The target was the toxin RelE from Gammaproteobacteria, or possibly one domain of it: MFSANIIRAAFKELSKLPVGLKVSMIEAIEELEAAGTDLKEPKVRDIGNGLKELRVNASEGIARGFFFFAVGQQFYVVHILQKKTQKTPKKSLDLANQRMKEIKRSLNNV

The starting binder was a nanobody: QVQLQESGGGLVQAGGSLRLSCAASGSVSNIRFMGWYRQAPGKQREFVAISYGNSYYPAGSVKGRFTISRDNAKNTVYLQMNSLEPEDTAVYYCNVIVSGKQYWGQGTQVTVSA

Modelled complex:
């Protein structure tokens, strides 16, 4: 069983989701805690370099949670996006990658 | 079904402290998402602090004054409110999200007098 770590910036993004997408995202994060690395397509997609995408839907549309796995059976949710279009914006991918790098650097400094 | 019981509200003078509790019961196990919202008269309900597991995010207006904590064995979340101001006067609501559903408590009144 894995432990989810939702960083403060992602918590802020979660708090802004419409209620149906928020509920669905939390359910998906709970599912990821239970299944860990066994959770595959279509719920989880590899973005590259360890970054992964958790995919959810609700009546308000589509949302994505960007996360990566870390040592000690844990994962970090670094960015949550409500999609306005079919394509994930490059800015969101860059932001998620930047946050992942910052977290990994912080973890290695202990 | 999940039932939520808030307690700890009341009347307090500005600068004072209160501790709210919210206990979840019914068909529950391992609630991960728990939080506090509030609604002042004539205003929209706003979040106060939310938590997932051992991580939490307080609203900017209460950061440094309010602290959320949990007793996972009892499925209970607490809100320690310090340095209370009259602007904190509201009905405070407990919220949980479990098994794809959102649940609300009945609310507890907090009144801060000048």
């Amino acid at each position: 069983m894995f432990s989810a770590n939702i960083i403060r910036a992602a918590f802020k993004e979660l708090s802004k989701l419409p209620v149906g997408l928020k509920v669905s995202m939390i359910e998906a994060i709970e599912e990821l805690e239970a299944a860990g690395t066994d959770l595959k397509e279509p719920k989880v997609r590899d973005i590259g370099n360890g970054l992964k995408e958790l995919r959810v839907n609700a009546s308000e549309g589509i949302a994505r949670g960007f996360f990566f796995f870390a040592v000690g059976q844990q994962f970090y949710v670094v960015h949550i996006l409500q999609k306005k279009t079919q394509k994930t914006p490059k800015k969101s991918l860059d932001l998620a990658n930047q946050r992942m790098k910052e977290i990994k650097r912080s973890l290695n400094n202990v | 079904q999940v039932q939520l019981q808030e307690s700890g509200g009341g009347l307090v003078q500005a600068g004072g402290s209160l501790r709210l509790s919210c206990a979840a019961s019914g068909s529950v196990s391992n609630i991960r998402f728990m939080g506090w919202y509030r609604q002042a008269p004539g205003k929209q309900r706003e979040f106060v602090a939310i938590s997932y597991g051992n991580s939490y995010y307080p609203a900017g207006s209460v950061k440094g004054r309010f602290t959320i904590s949990r007793d996972n064995a009892k499925n209970t979340v607490y809100l320690q409110m310090n340095s209370l101001e009259p602007e904190d006067t509201a009905v405070y609501y407990c919220n949980v999200i479990v098994s794809g559903k959102q649940y609300w408590g009945q609310g507890t009144q907090v009144t801060v007098s000048a």

Residues are numbered sequentially along each chain, not by an antibody scheme. All the structures and binding outcomes here were computed, and none was measured.

The site was largely helical. The target's Ile6, Phe11, Val23, Ile26 and Ile29 offered hydrophobic surface, accompanied by basic Arg8, Lys12 and Lys22 and acidic Glu27, Glu30 and Glu33.

In the starting binder's CDR2, Tyr52 lay against much of that surface and hydrogen-bonded to target Glu33, while Ile50, Ser55 and Tyr57 gathered around target Phe11. In CDR1, Arg32 formed a salt bridge with target Glu33, and Phe33 rested on target Ile26. Ile97 of CDR3 covered target Lys22, Val23 and Ile26. From the framework, Tyr37 hydrogen-bonded to target Lys22 and Phe47 met target Ser15. Each design was made from the best one so far, called the parent.

The S99P design was predicted to bind the target far worse than the starting binder. Ser99, in CDR3, had only grazed target Glu27 and Glu30, and the variant could not be placed reliably. Proline restricts the backbone and removes its amide hydrogen, so it may have distorted the loop.

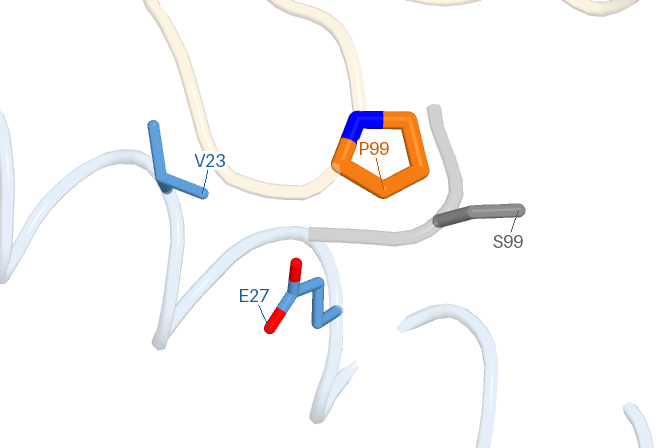
S99P is shown near target Val23 and Glu27, with the old side chain gray, the new one orange and target residues blue. The close-ups each come from a single predicted structure, whose polar contacts are dashed; only those that persist from model to model count as bonds in the text.

S51Y, Y57S and I97L, placed together in the parent, shifted predicted binding sharply for the worse. Binder Ser51 had brushed target Phe11, Tyr57 had leaned on target Phe11 and Lys12, and Ile97 had supplied the CDR3 packing. No dependable pose emerged, and the blame could not be divided among the edits.

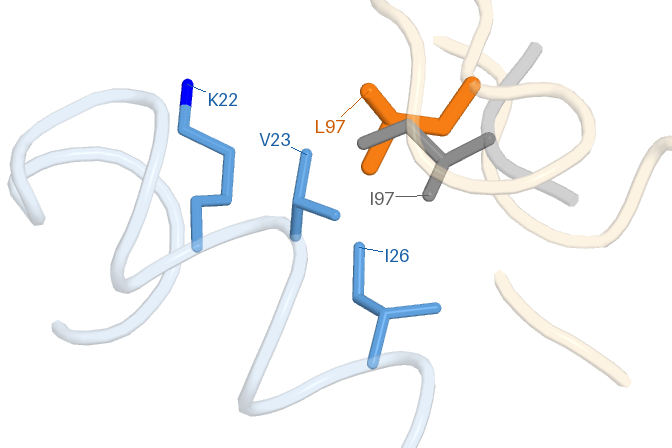
I97L is shown with target Lys22, Val23 and Ile26.

Carrying Y56S and Q102E, the modelled complex appeared more stable, and this design became the parent. Both old residues had made only glancing contact. Now the backbone of CDR2 Ser56 hydrogen-bonded to target Arg8, and CDR3 Glu102 formed a salt bridge with target Lys22, although binder Tyr52 left target Ala4. Pairing an acid with the lysine plausibly helped, but neither edit was tested alone.

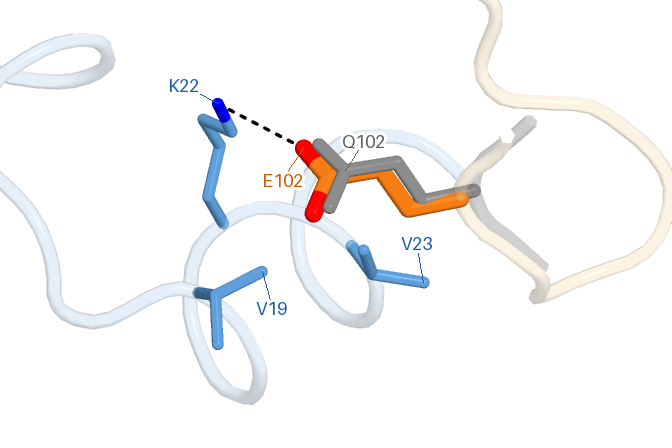
Q102E is shown beside target Val19, Lys22 and Val23.

Given R32Q and Y57I, predicted binding dropped steeply. Neutral Gln32 gave up the binder's salt bridge to target Glu33 and its packing on target Glu30. Binder Ile57 still touched target Ile6 and Phe11, but lacked the hydrogen bond that tyrosine made to the Ile6 backbone in this parent. Binder Ser56 also lost its bond to target Arg8. Any of these losses could have mattered.

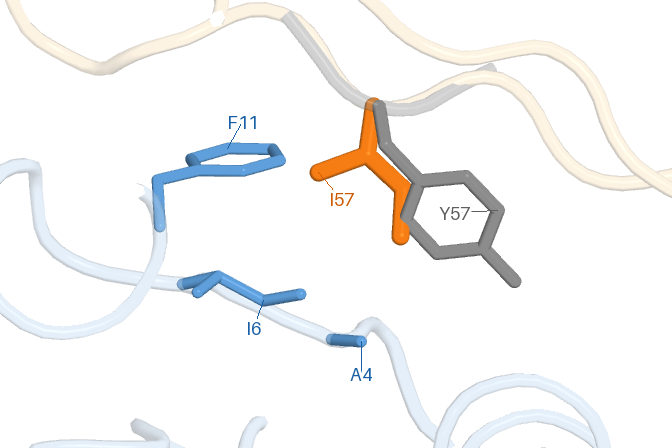
Y57I is shown with target Ala4, Ile6 and Phe11, the old binder laid onto the new pose.

On the next prediction, Y57F made binding weaker. The binder's ring packed against target Ile7, Arg8 and Phe11, but without a hydroxyl it could not bond to the backbone of target Ile6. The link from binder Ser56 to target Arg8 went too, suggesting that the hydroxyl helped hold this parent's CDR2 arrangement.

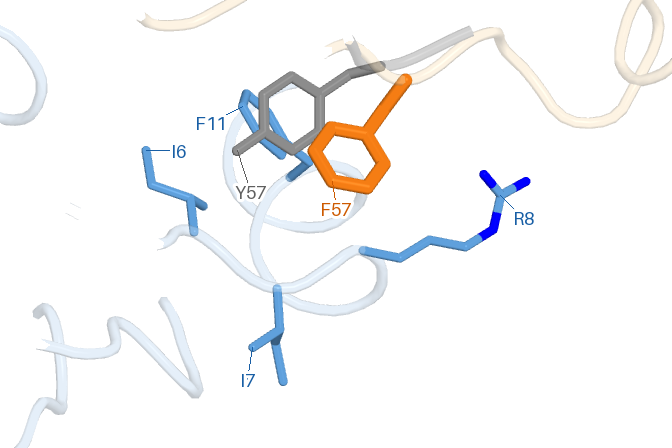
Y57F is shown among target Ile6, Ile7, Arg8 and Phe11.

What I50L, Y57R and P58Q did to computed binding was weaken it greatly. In CDR2, Leu50 kept the contact with target Phe11, and Gln58 remained peripheral. Arg57, however, brought positive charge close to target Arg8 and Lys12, making repulsion a likely contributor. Binder Ser55 gained a bond to the target Ile6 backbone, while binder Ser56 lost its bond to target Arg8.

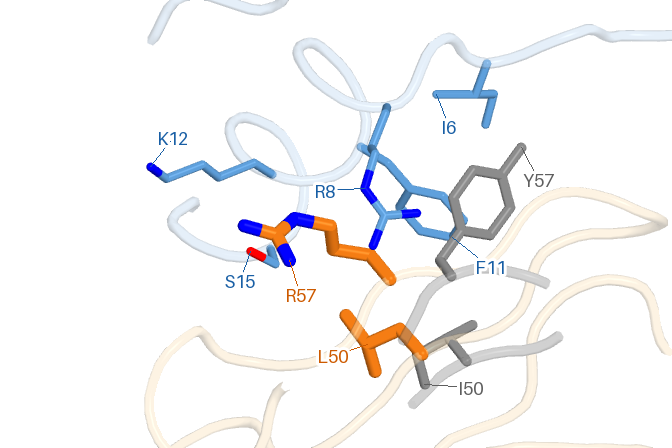
Y57R and I50L are shown with target Ile6, Arg8, Phe11, Lys12 and Ser15.

The Y52F design was expected to bind far worse than the parent. The binder's ring still lay on the hydrophobic patch, but its hydrogen bond to target Glu33 was gone, as was the bond from binder Ser56 to target Arg8. New contacts elsewhere did not compensate. Since only a hydroxyl had been removed, that group probably anchored the interface.

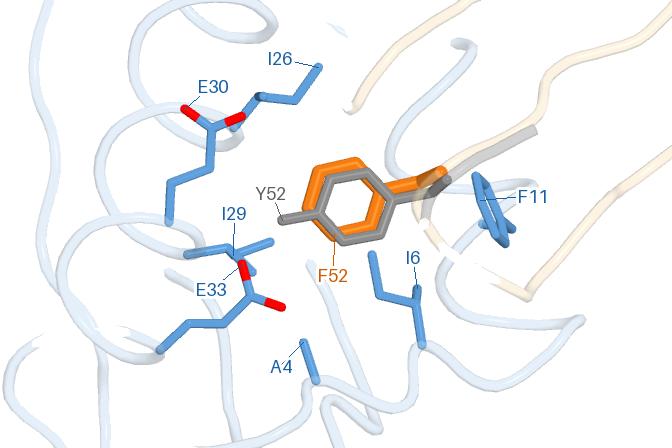
Y52F is shown against target Ala4, Ile6, Phe11, Ile26, Ile29, Glu30 and Glu33.

V98R, when placed in the parent, shifted predicted binding favorably and was carried forward. Val98 in CDR3 had made no consistent contact, and arginine only just reached target Glu30. Attraction to the target's acidic residues was possible, but so faint a contact did not explain the gain.

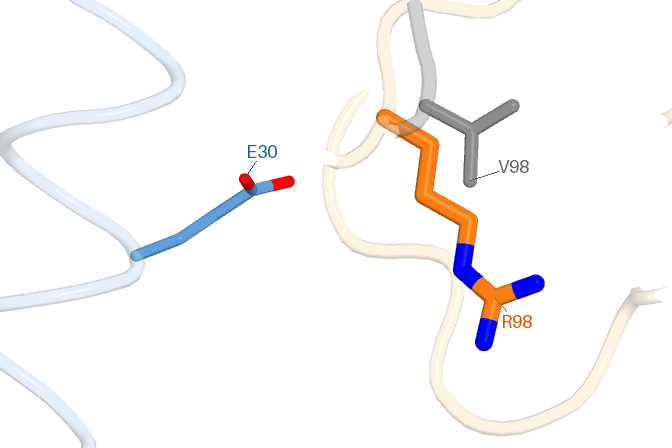
V98R is shown near target Glu30.

With Y52N and G100A, the modelled complex appeared far less stable than the new parent, and its arrangement was uncertain. Binder Tyr52 had packed broadly and bonded to target Glu33 and the Glu30 backbone, a role that small, polar asparagine probably could not fill. CDR3 Gly100 had merely skimmed target Val23 and Glu27, though its replacement may also have hurt.

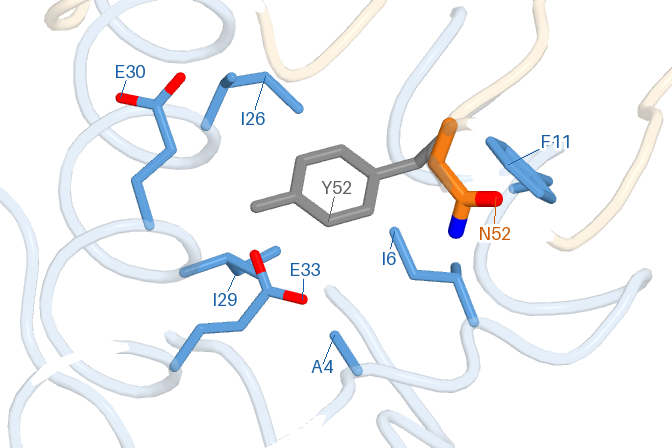
Y52N is shown on the earlier design's pose, with target Ala4, Ile6, Phe11, Ile26, Ile29, Glu30 and Glu33.

Given F33Y, S56H and P58E, predicted binding rose, and this design became the parent. Binder Tyr33 rested on target Ile26 as phenylalanine had, while binder His56 and Glu58 scarcely reached target Arg8. Nearby, binder Ser55 gained a hydrogen bond to the target Ile6 backbone. That bond, or an acid near the arginine, may have helped, but no single edit could be credited.

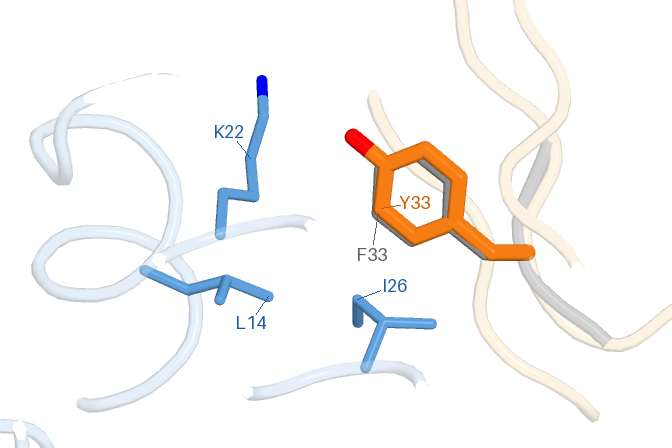
F33Y is shown with target Leu14, Lys22 and Ile26.

I97L by itself was predicted to make binding weaker. Leucine touched the same target residues, Lys22, Val23 and Ile26. Binder Ser99, however, lost the backbone hydrogen bond it made to target Glu30 in this parent, and binder Arg32 and Tyr52 packed on that glutamate instead. Moving the side chain's branch point may have changed how CDR3 sat.

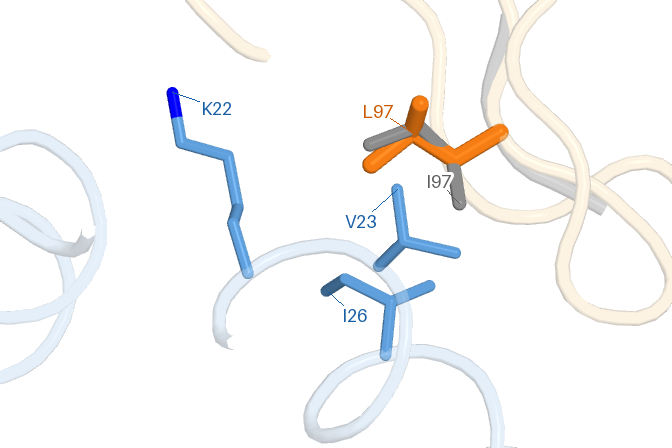
I97L is shown against target Lys22, Val23 and Ile26.

The effect of Y33W and Y57Q was to weaken modelled binding severely. The binder's larger Trp33 reached target Phe11 and Leu14 as well as Ile26, and its Gln57 bonded to the target Arg8 backbone but left target Lys12. Binder Phe47 parted from target Ser15, and binder Ser99 lost its bond to target Glu30. Added bulk or the missing ring may have spoiled the fit despite the new contacts.

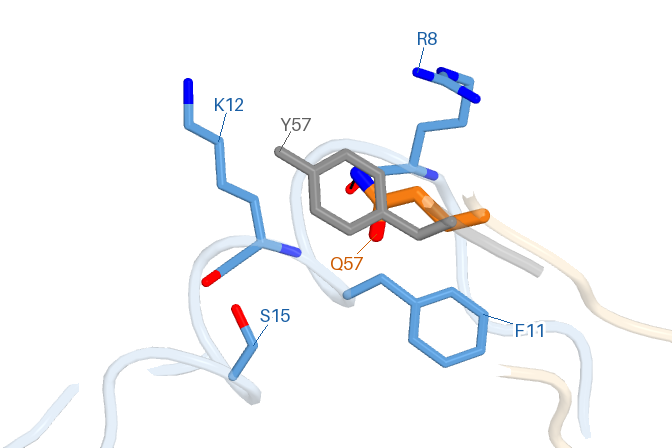
Y57Q is shown with target Arg8, Phe11, Lys12 and Ser15.

The design with S51I and G100K was predicted to bind worse. Binder Ile51 made no lasting contact, whereas Lys100 settled against target Glu27. The salt bridge from binder Glu102 to target Lys22, absent in this parent, returned, but binder Ser99 again lost its bond to target Glu30. The loop may have needed glycine's flexibility, though the edits were not separated.

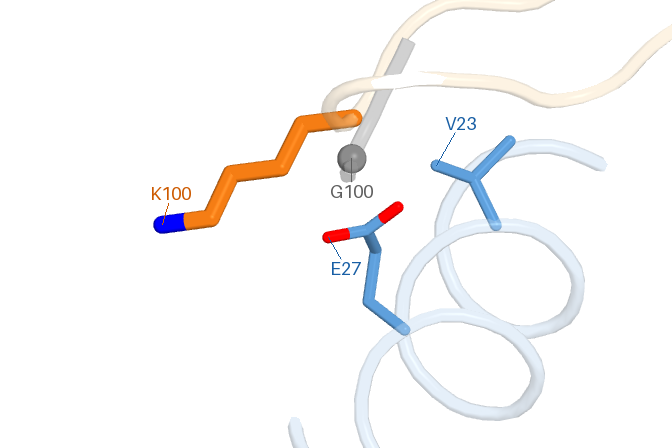
G100K is shown beside target Val23 and Glu27.

Y33F, S55D and H56D together shifted computed binding unfavorably. Binder Phe33 stayed on target Ile26, Asp55 kept the bond to the target Ile6 backbone, and Asp56 gained a salt bridge with target Arg8. These contacts did not account for the decline.

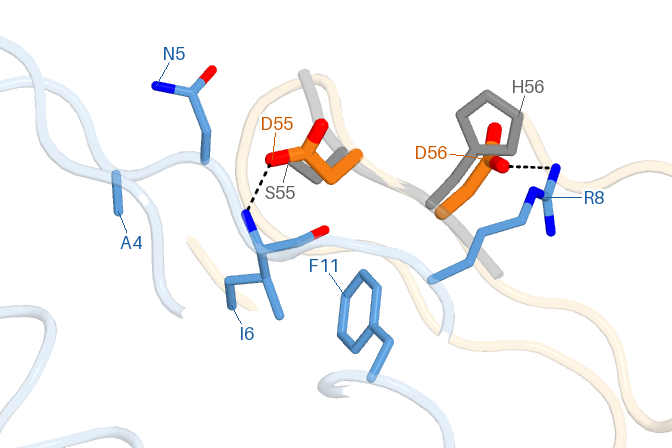
S55D and H56D are shown with target Ala4, Asn5, Ile6, Arg8 and Phe11.

Carrying G100S, the modelled complex appeared less stable than the parent. The new serine hydrogen-bonded to target Glu27, and binder Glu102 paired with target Lys22, yet the bond from binder Ser99 to target Glu30 disappeared once more. This isolated edit supported the idea that glycine allowed a favorable CDR3 shape.

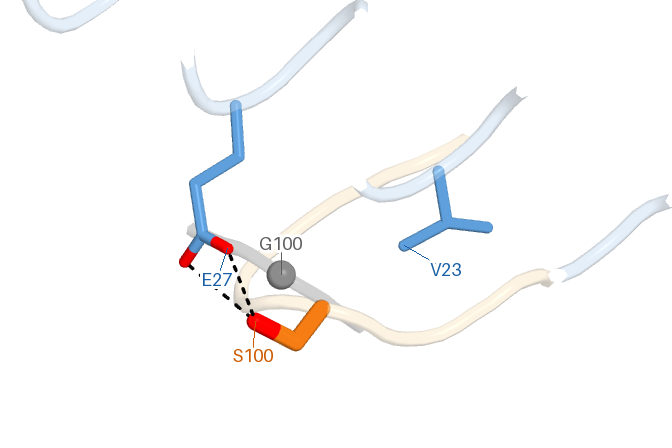
G100S is shown near target Val23 and Glu27.

Given Y57F, predicted binding this time stayed about level, and the parent was retained. Phenylalanine kept the packing on target Phe11 and Lys12, though not on Arg8. In this parent, binder Tyr57 had no hydrogen bond to target Ile6 to lose, which may explain why the same edit had been costly earlier.

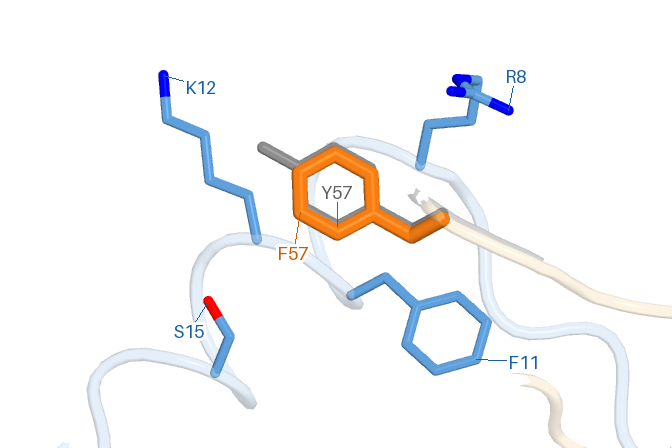
Y57F is shown with target Arg8, Phe11, Lys12 and Ser15.

The best design overall carried F33Y, Y56H, P58E, V98R and Q102E relative to the start. It had a confidently modelled interface and was predicted to bind far better than the starting binder.

Its sequence was: QVQLQESGGGLVQAGGSLRLSCAASGSVSNIRYMGWYRQAPGKQREFVAISYGNSHYEAGSVKGRFTISRDNAKNTVYLQMNSLEPEDTAVYYCNVIRSGKEYWGQGTQVTVSA

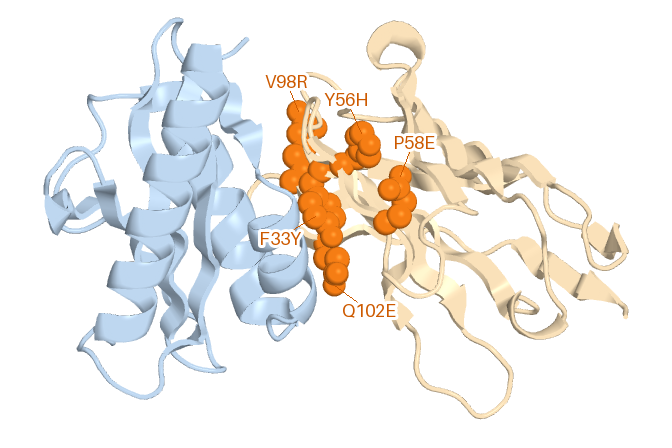
The whole final complex is shown with the target pale blue, the binder pale orange and side chains that differ from the start as orange spheres.

The predictions favored a binder that covered the target's hydrophobic patch and made polar bonds around it. Binder position 52 needed tyrosine, apparently for both its ring and its bond to target Glu33. Position 57 did best with an aromatic ring against target Phe11, alongside binder Ile50 and Ser55, the latter bonding to the target Ile6 backbone. Position 97 preferred isoleucine to leucine. The best binder also kept Arg32 paired with target Glu33, Tyr33 on target Ile26, and the framework contacts of Tyr37 and Phe47.

Improved designs placed acids toward target Arg8 and Lys22 and an arginine toward target Glu30, although none of these added charges formed a steady salt bridge in the best complex. The predictions disfavored proline at binder position 99 and replacement of Gly100, around the Ser99 backbone bond to target Glu30. Arginine at binder position 57 and tryptophan at 33 also looked worth avoiding, though both were tried only alongside other edits. An added contact seldom paid when an established one was lost.